The binder covers a mixed patch on a nitroreductase from Lactobacillus. Part of that surface is a short helical stretch, where a proline and a leucine sit among charged and polar side chains, and the rest is made of loops rich in histidine. The binder is a helical minibinder of 77 residues.

Target sequence: MSDPVLKRVSVRKFSHEAVSEADIEKLIKAFHASPAAMGKFENMQAVVVQKPKYLDEVENAIHGHGHNAPVLFVIATKKDDPMGERNASVAAQNVMIEAASLDLGSTYTISSMELNKNPEVMSHIGIDHGFEASVIIAIGHPEEELKAETDRSGRYKVTRR

Starting binder: DKLYKEFGYKAITKEAQEYADENGYELTEEILDEIYLGVRYEVRKAEEKGLLTRKEFEKIVREVAKETFEKYEKEKQ

The predicted pose of the binder on its target:
Amino acid sequence: MSDPVLKRVSVRKFSHEAVSEADIEKLIKAFHASPAAMGKFENMQAVVVQKPKYLDEVENAIHGHGHNAPVLFVIATKKDDPMGERNASVAAQNVMIEAASLDLGSTYTISSMELNKNPEVMSHIGIDHGFEASVIIAIGHPEEELKAETDRSGRYKVTRR
Amino acid sequence: DKLYKEFGYKAITKEAQEYADENGYELTEEILDEIYLGVRYEVRKAEEKGLLTRKEFEKIVREVAKETFEKYEKEKQ
């Protein structure tokens, strides 16, 4: 079994195959497992966008940066939480690693900033008042199967003490 | 983006409904959802090749609709 941390790569080309409801539930569980600074779990929420009507509205708002994925996993945080974007990024990585373990492709986008300019769309998909979209994860079956892992040795300077 | 403004959910729904009406099908939300996903896949492929026109979009929708309705008709029988 491949290591999902090493298997996870940014995927921007998806097949038209839907993501199963069983897999969606696992992605939601991975989201719930993420930590939040100071335990302020009420300051973060997610909207899992799957219905074509809502997918189209979000994709239009974010200028196609969801890459026609069948799932847009929108993570929103309270506007007045200074850790909101950090918490959302930690949660997003949990979701993306889980997606890779399920042989799903994913990619992280900050096009959430464009979604925030569309309060009608945010209301339609169910983001609570006082929250902003902090990150969007495009998720779907990759057009090309994921490799078991990708060699990234030496990508960053690492010093040990 | 042209894909989501011109060839988006509203345009797909309109063309799929016309196909359904012409062929005596009922366009349910479930069938439309499946048509939408199939159309978006094919439209992306056509756009990547520089072949996406209004005529090609309409052709894509009708081909995907035909396949999808025929699938659901077999399941009812």

Every structure and every effect on binding described here is computed, with nothing measured in a lab. Each candidate makes one or more mutations in the baseline, the best binder so far, and is compared with it.

Would changing glutamate 42 to tyrosine, at a spot on the binder's third helix with no lasting target contact, likely compromise its hold? Unlikely; the predicted hold tightens, and this becomes the baseline. Tyr42 grazes the target's His16, while the binder's Arg44 loses its salt bridge to the target's Glu143. An aromatic ring may suit a histidine neighbor, though so light a touch is a thin explanation.

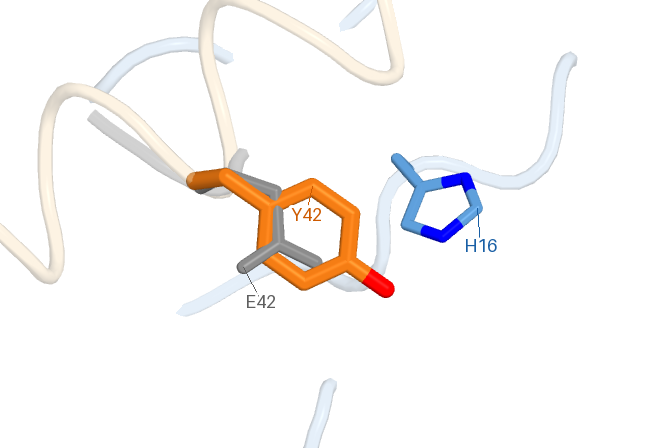
Glutamate 42 to tyrosine beside the target's His16, with the old side chain in gray, the new one in orange and target residues in blue. Dashes in these pictures mark polar contacts in a single prediction; some don't hold up in repeat predictions, and the text doesn't count them.

Tyr4, on the binder's first helix, lies against the target's Glu59, Asn60 and Gly64 and hydrogen bonds to its Asn68. How is binding affected by tyrosine 4 to glutamine? Very negatively, the prediction says, and the baseline stays. The binder can no longer be placed with confidence, so there are no new contacts to read. Losing a ring that spans the target's helix and loop may be too costly for this version of the binder.

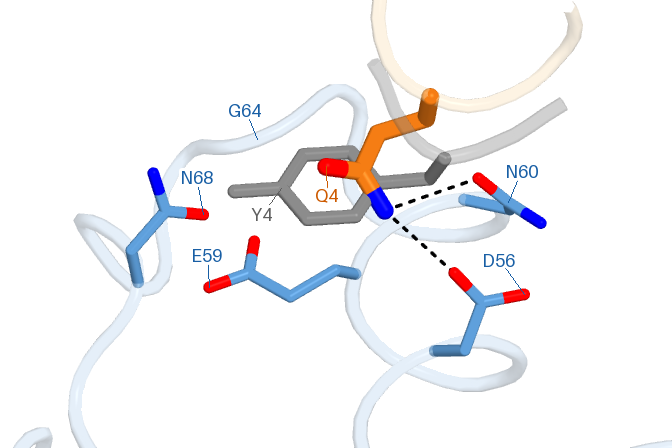
Tyrosine 4 to glutamine, with the target's Asp56, Glu59, Asn60, Gly64 and Asn68.

Gly38, in the binder's third helix, only brushes the target's His16. Does glycine 38 to arginine make a stronger binder, a weaker one, or no difference? A stronger one, as modelled, and the mutation is kept. Arg38 rests against His16. A side chain probably fills space that glycine leaves empty, and most residues also support a helix better than glycine does.

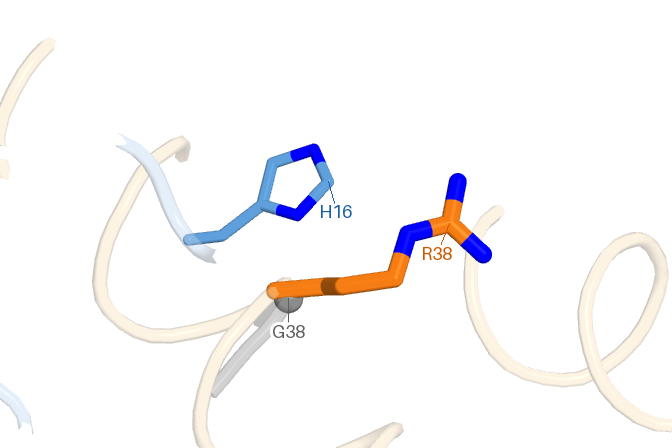
Glycine 38 to arginine, next to the target's His16.

The binder's Lys2, in the first helix, makes no regular contact with the target. How would lysine 2 to serine change engagement? Predicted engagement is essentially unchanged, and the lysine stays. Serine makes no contact either, so the interface seems to ask little of this position.

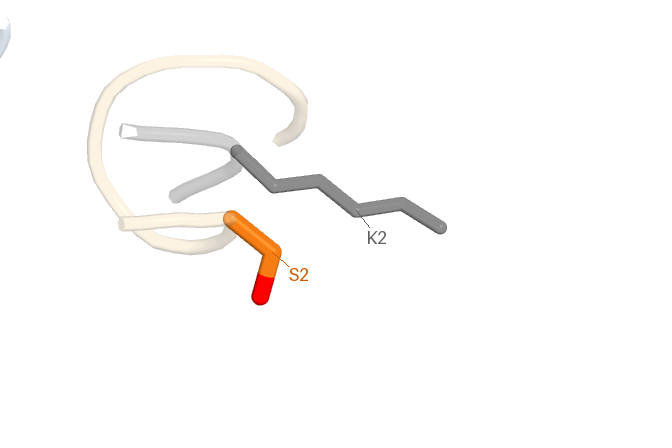
Lysine 2 to serine, with no target residue near enough to draw.

Will the target be bound less tightly after arginine 38 to valine, which replaces the side chain now resting on the target's His16? No, about equally tightly by the computation, and Arg38 remains. Valine also leans on His16, suggesting that filling the space matters more than charge. Nearby, the binder's Leu37 leaves the target's Ala18. The binder's Arg40 trades its links to the target's Glu59 and Asn68 side chains for backbone bonds at Asn68 and Ala69, and its Tyr4 gains a hydrogen bond to Glu59.

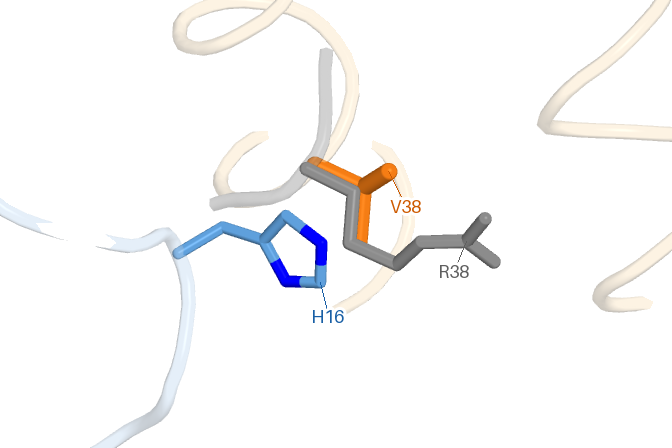
Arginine 38 to valine, beside the target's His16.

Tyr36, on the binder's third helix, covers the target's Pro52 and Leu55 and hydrogen bonds to its Asp56. Is tyrosine 36 to arginine likely to harm binding? Yes, the predicted harm is large, and the mutation is dropped. No reliable bound arrangement emerges. Arginine could in principle pair with the aspartate, but a flexible, charged chain is probably a poor cover for proline and leucine.

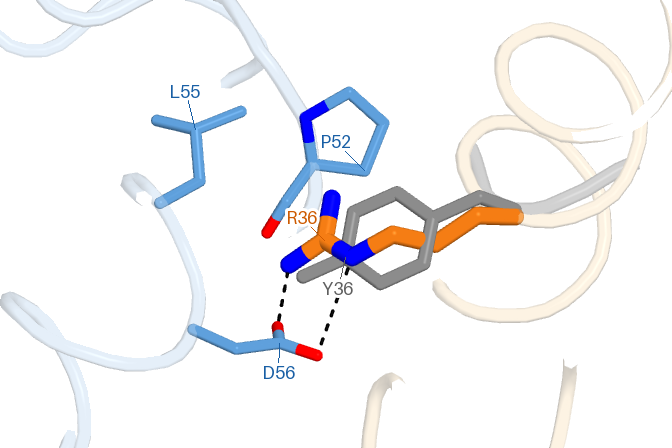
Tyrosine 36 to arginine, with the target's Pro52, Leu55 and Asp56.

The binder's Tyr4 still spans the target's Glu59, Asn60, Gly64 and Asn68. Its Arg44, on the third helix, currently touches the target's His67 and Asn68 and bonds to the His67 backbone. Would tyrosine 4 to glutamine together with arginine 44 to lysine compromise the hold? Unlikely; the modelled hold is about the same, and the baseline stands.

Gln4 just skims Glu59 and Asn60, and Lys44 skims Asn68. The binder's Asp1 leaves the target's His63, and its Arg40 again swaps side-chain partners for the target's backbone. These thinner contacts don't explain why glutamine is tolerated this time. Both Lys44 and Arg38 are new since the earlier attempt, so neither can be singled out.

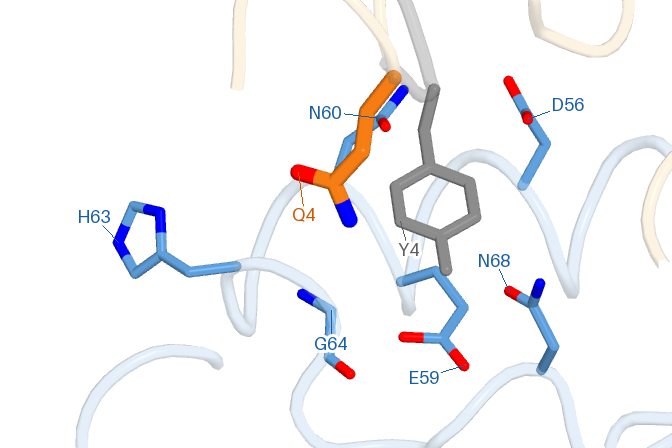
Tyrosine 4 to glutamine in this pair of mutations, with target residues including Glu59, Asn60, Gly64 and Asn68.

How is binding affected by tyrosine 4 to histidine, a smaller ring in place of the one reaching from the target's Glu59 and Asn60 to Gly64 and Asn68? Negatively, in the model, so Tyr4 stays. Histidine keeps Glu59 and Asn60 but loses the loop contacts. The binder's Arg40 also gives up its salt bridge to Glu59, and its Arg44 stops leaning on the target's His67 and Asn68. Tyrosine's reach probably helps, though the tolerated glutamine pairing shows it is not always required.

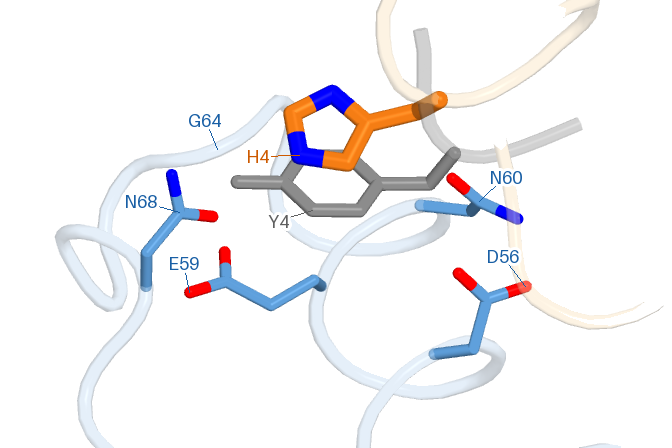
Tyrosine 4 to histidine, with the target's Asp56, Glu59, Asn60, Gly64 and Asn68.

Where does tyrosine 36 to leucine belong, given the old ring's contacts with the target's Pro52, Leu55 and Asp56: stronger, weaker or unchanged? It is predicted to be much weaker, and is set aside. Leu36 retains only Pro52. The binder's Tyr9 slips off that proline, while its Tyr4 and Arg40 pick up Asp56 and Leu55, respectively. Being hydrophobic is apparently not enough here; the site seems to want a broad ring with a hydrogen-bonding tip.

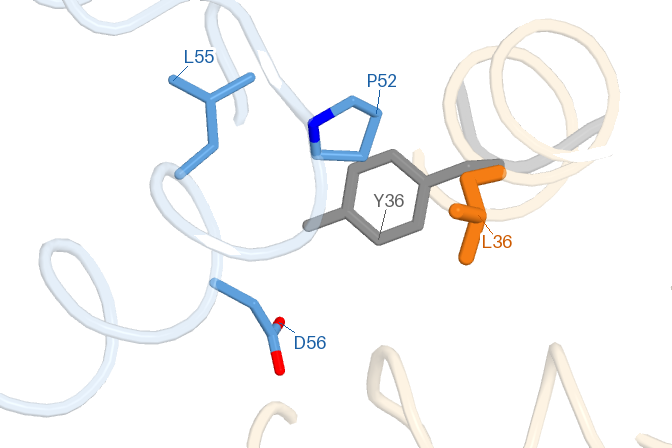
Tyrosine 36 to leucine, with the target's Pro52, Leu55 and Asp56.

The binder's Tyr4 bonds to the target's Asn68 and lies along Glu59, Asn60 and Gly64, while its Tyr36 meets Pro52, Leu55 and Asp56. How would tyrosine 4 to glutamate plus tyrosine 36 to asparagine change engagement? Computed engagement weakens sharply, and neither is kept. Glu4 touches only Asn60, and Asn36 only Pro52. The binder's Tyr42 gains a hydrogen bond to the target's His16, but the binder's Asp1 loses His63 and its Arg40 loses Glu59. Lost ring surface and an acid near the target's Glu59 could both contribute, and the blame can't be divided.

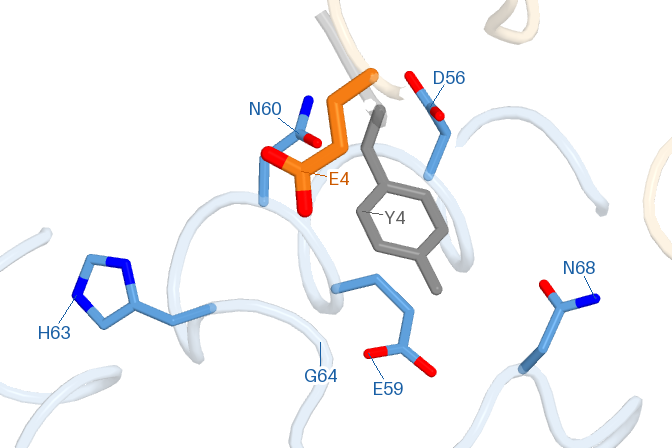
Tyrosine 4 to glutamate in this pair of mutations, with target residues including Asp56, Glu59, Asn60 and Asn68.

Val61 sits in the binder's fourth helix and has no persistent contact with the target. Will the target be bound less tightly after valine 61 to alanine? No, more tightly according to the prediction, and this is the new baseline. Ala61 makes no contact either, and the binder's Asp1 and Arg44 stop resting on the target's His63 and His67, respectively. The contacts don't account for the gain. Alanine favors helices more than valine does, so the binder's own fold may benefit.

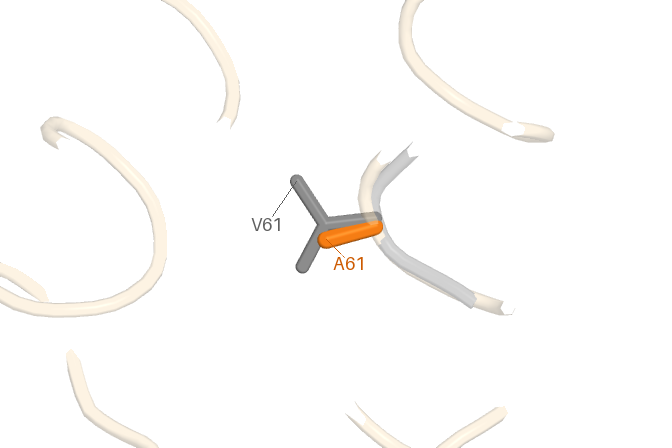
Valine 61 to alanine, with no target residue close enough to show.

Is tyrosine 19 to phenylalanine, at a second-helix position that doesn't engage the target, likely to be harmful? No, it is predicted to be neutral, and Tyr19 is retained. Phe19 also stays off the target, so the hydroxyl appears dispensable. Elsewhere, the binder's Tyr36 settles against the target's Asp56 and its Arg44 bonds to the target's His67 backbone, to no evident benefit.

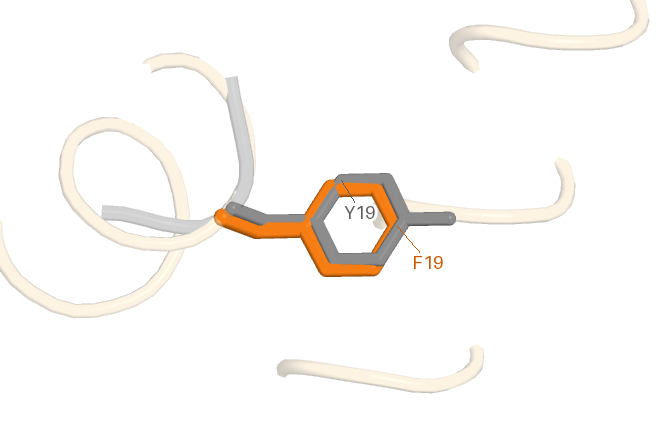
Tyrosine 19 to phenylalanine, with no target residue in range.

In this baseline, the binder's Arg44 hydrogen bonds to the backbone of the target's Phe14 and lies against its Asn68. Would arginine 44 to leucine compromise the hold? Yes, the predicted hold loosens, and the mutation is discarded. Leucine keeps the Asn68 contact but cannot make the hydrogen bond. This polar spot near the target's Glu143 plausibly prefers a long, positively charged side chain.

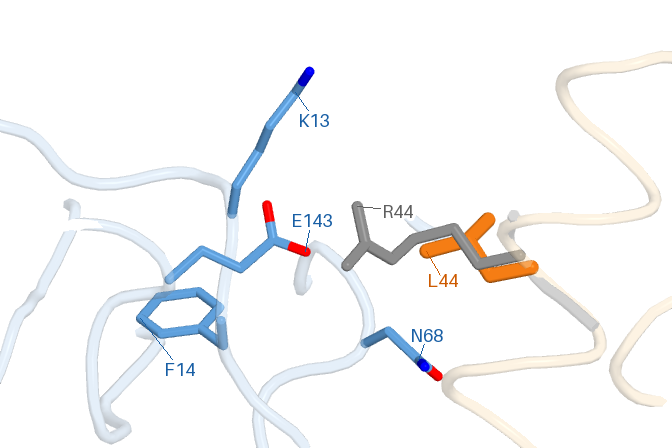
Arginine 44 to leucine, with the target's Lys13, Phe14, Asn68 and Glu143.

How is binding affected by glutamate 15 to valine, where the binder's second helix has no settled contact with the target? It isn't, really, as far as the model can tell, and the baseline is unchanged. Val15 likewise finds no partner, which probably explains the indifference, although the binder's Arg44 gains contact with the target's His67 and a bond to its backbone.

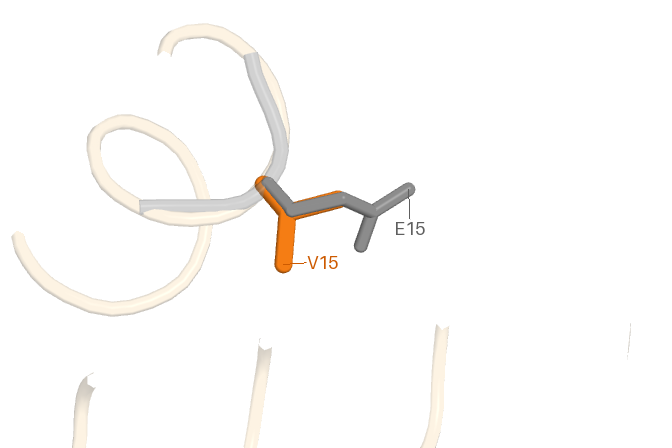
Glutamate 15 to valine, with no target residue nearby to draw.

Tyr41, on the binder's third helix, nestles against the target's Ser15, His16 and Glu143 and hydrogen bonds to that glutamate. Does tyrosine 41 to leucine give a stronger binder, a weaker one, or no change? A far weaker one is predicted, and the tyrosine stays. The model finds no convincing placement for the binder. Leucine has neither a flat ring nor a polar group, and these loops may need one or both.

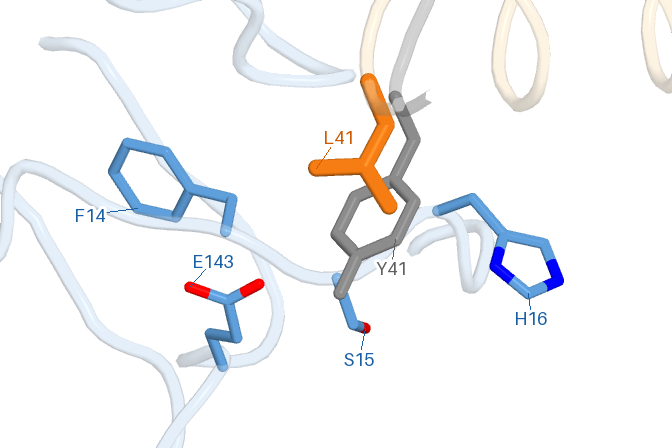
Tyrosine 41 to leucine, with the target's Phe14, Ser15, His16 and Glu143.

How would lysine 55 to glutamate, at a fourth-helix position with no stable target contact, change the binder's engagement? It leaves modelled engagement about where it was, and is not adopted. The glutamate forms no contact either, so the reversed charge is presumably too remote to matter.

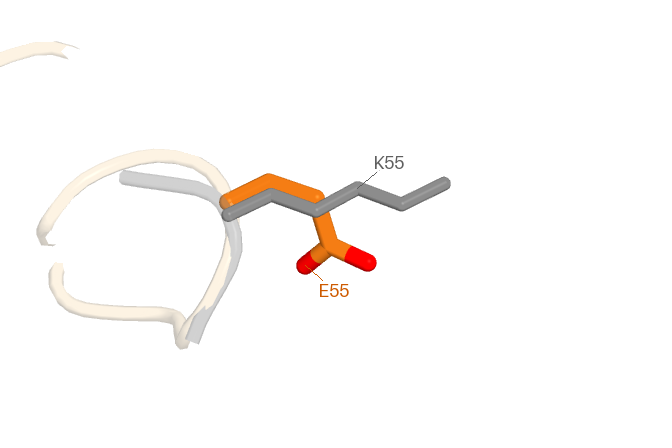
Lysine 55 to glutamate, with no target residue close enough to appear.

On the binder's third helix, Leu32 makes no consistent target contact, while Arg44 bonds to the target's Phe14 backbone and touches its Asn68. Will the target be bound less tightly after leucine 32 to phenylalanine together with arginine 44 to lysine? No, it is expected to be bound more tightly, and both mutations enter the baseline.

Phe32 reaches the target's Pro52, while Lys44 keeps Asn68 without the backbone bond. Aromatic rings often sit well on proline, and lysine preserves the positive charge that leucine lacked. Neither mutation is tested alone, so the gain belongs to the pair.

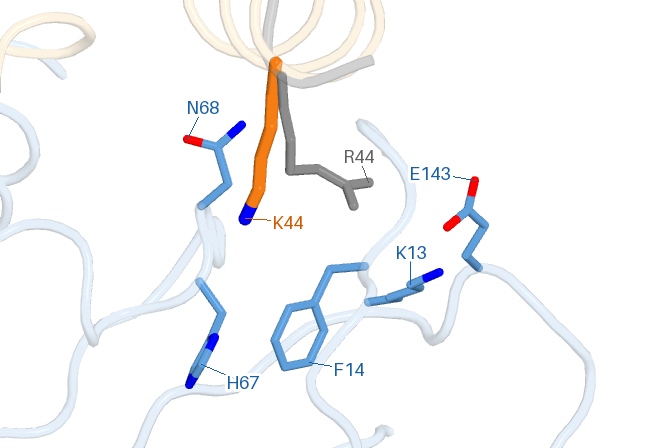
Arginine 44 to lysine in this pair of mutations, with the target's Lys13, Phe14, His67, Asn68 and Glu143.

Is tyrosine 41 to histidine likely to be harmful, given the tyrosine's contacts with the target's Ser15 and His16 and its bond to Glu143? No, the computed effect is roughly neutral, and Tyr41 remains. His41 keeps Ser15 and His16 and bonds to the target's Phe14 backbone instead. The binder's Arg40 exchanges its links to the target's Glu59 and Asn68 for the Ala69 backbone. Set beside the leucine result, this suggests that a polar ring matters more than the particular bond to Glu143.

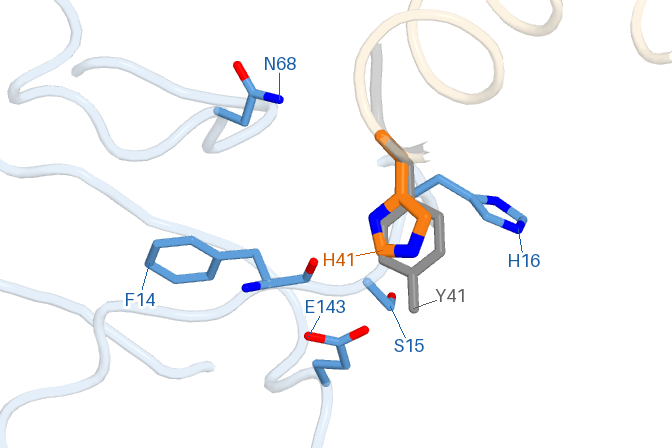
Tyrosine 41 to histidine, with the target's Phe14, Ser15, His16, Asn68 and Glu143.

The best design carries leucine 32 to phenylalanine, glycine 38 to arginine, glutamate 42 to tyrosine, arginine 44 to lysine and valine 61 to alanine. It is predicted to bind far better than the starting binder, with a confidently modelled interface.

Final binder: DKLYKEFGYKAITKEAQEYADENGYELTEEIFDEIYLRVRYYVKKAEEKGLLTRKEFEKIAREVAKETFEKYEKEKQ

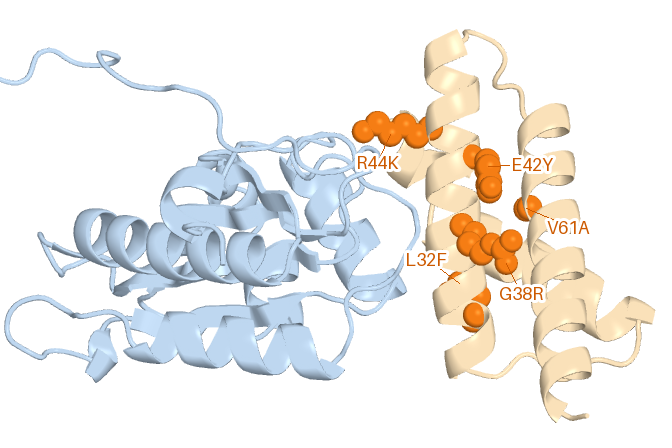
The whole final complex, with the target in pale blue, the binder in pale orange and side chains that differ from the start as orange spheres.

So what does this target want? The predictions favor aromatic side chains over its helical stretch. The binder's Tyr36 is the clearest case, covering the target's Pro52 and Leu55 while bonding to Asp56, with the binder's Tyr9 and Phe32 also gathered around that proline. Tyrosine is the safest choice at binder position 4, where it bridges to the target's Asn68.

Around the target's His16, the predictions favor a polar ring at binder position 41, either tyrosine or histidine, a side chain such as arginine or valine at 38, and tyrosine at 42. Position 44 does best with arginine or lysine, and alanine is preferred to valine at 61, away from the interface. The final model also pairs the binder's Glu29 and Asp33 with the target's Lys51, its Arg40 with Glu59 and its Lys45 with Glu143, and sets its Leu37 against Ala18 and Pro70, though none of these positions is mutated.

The predictions argue against giving up the ring at binder position 36, shortening the side chain at 4 on its own, or putting leucine at 41 or 44. The changes tried at 2, 15, 19 and 55 make little predicted difference.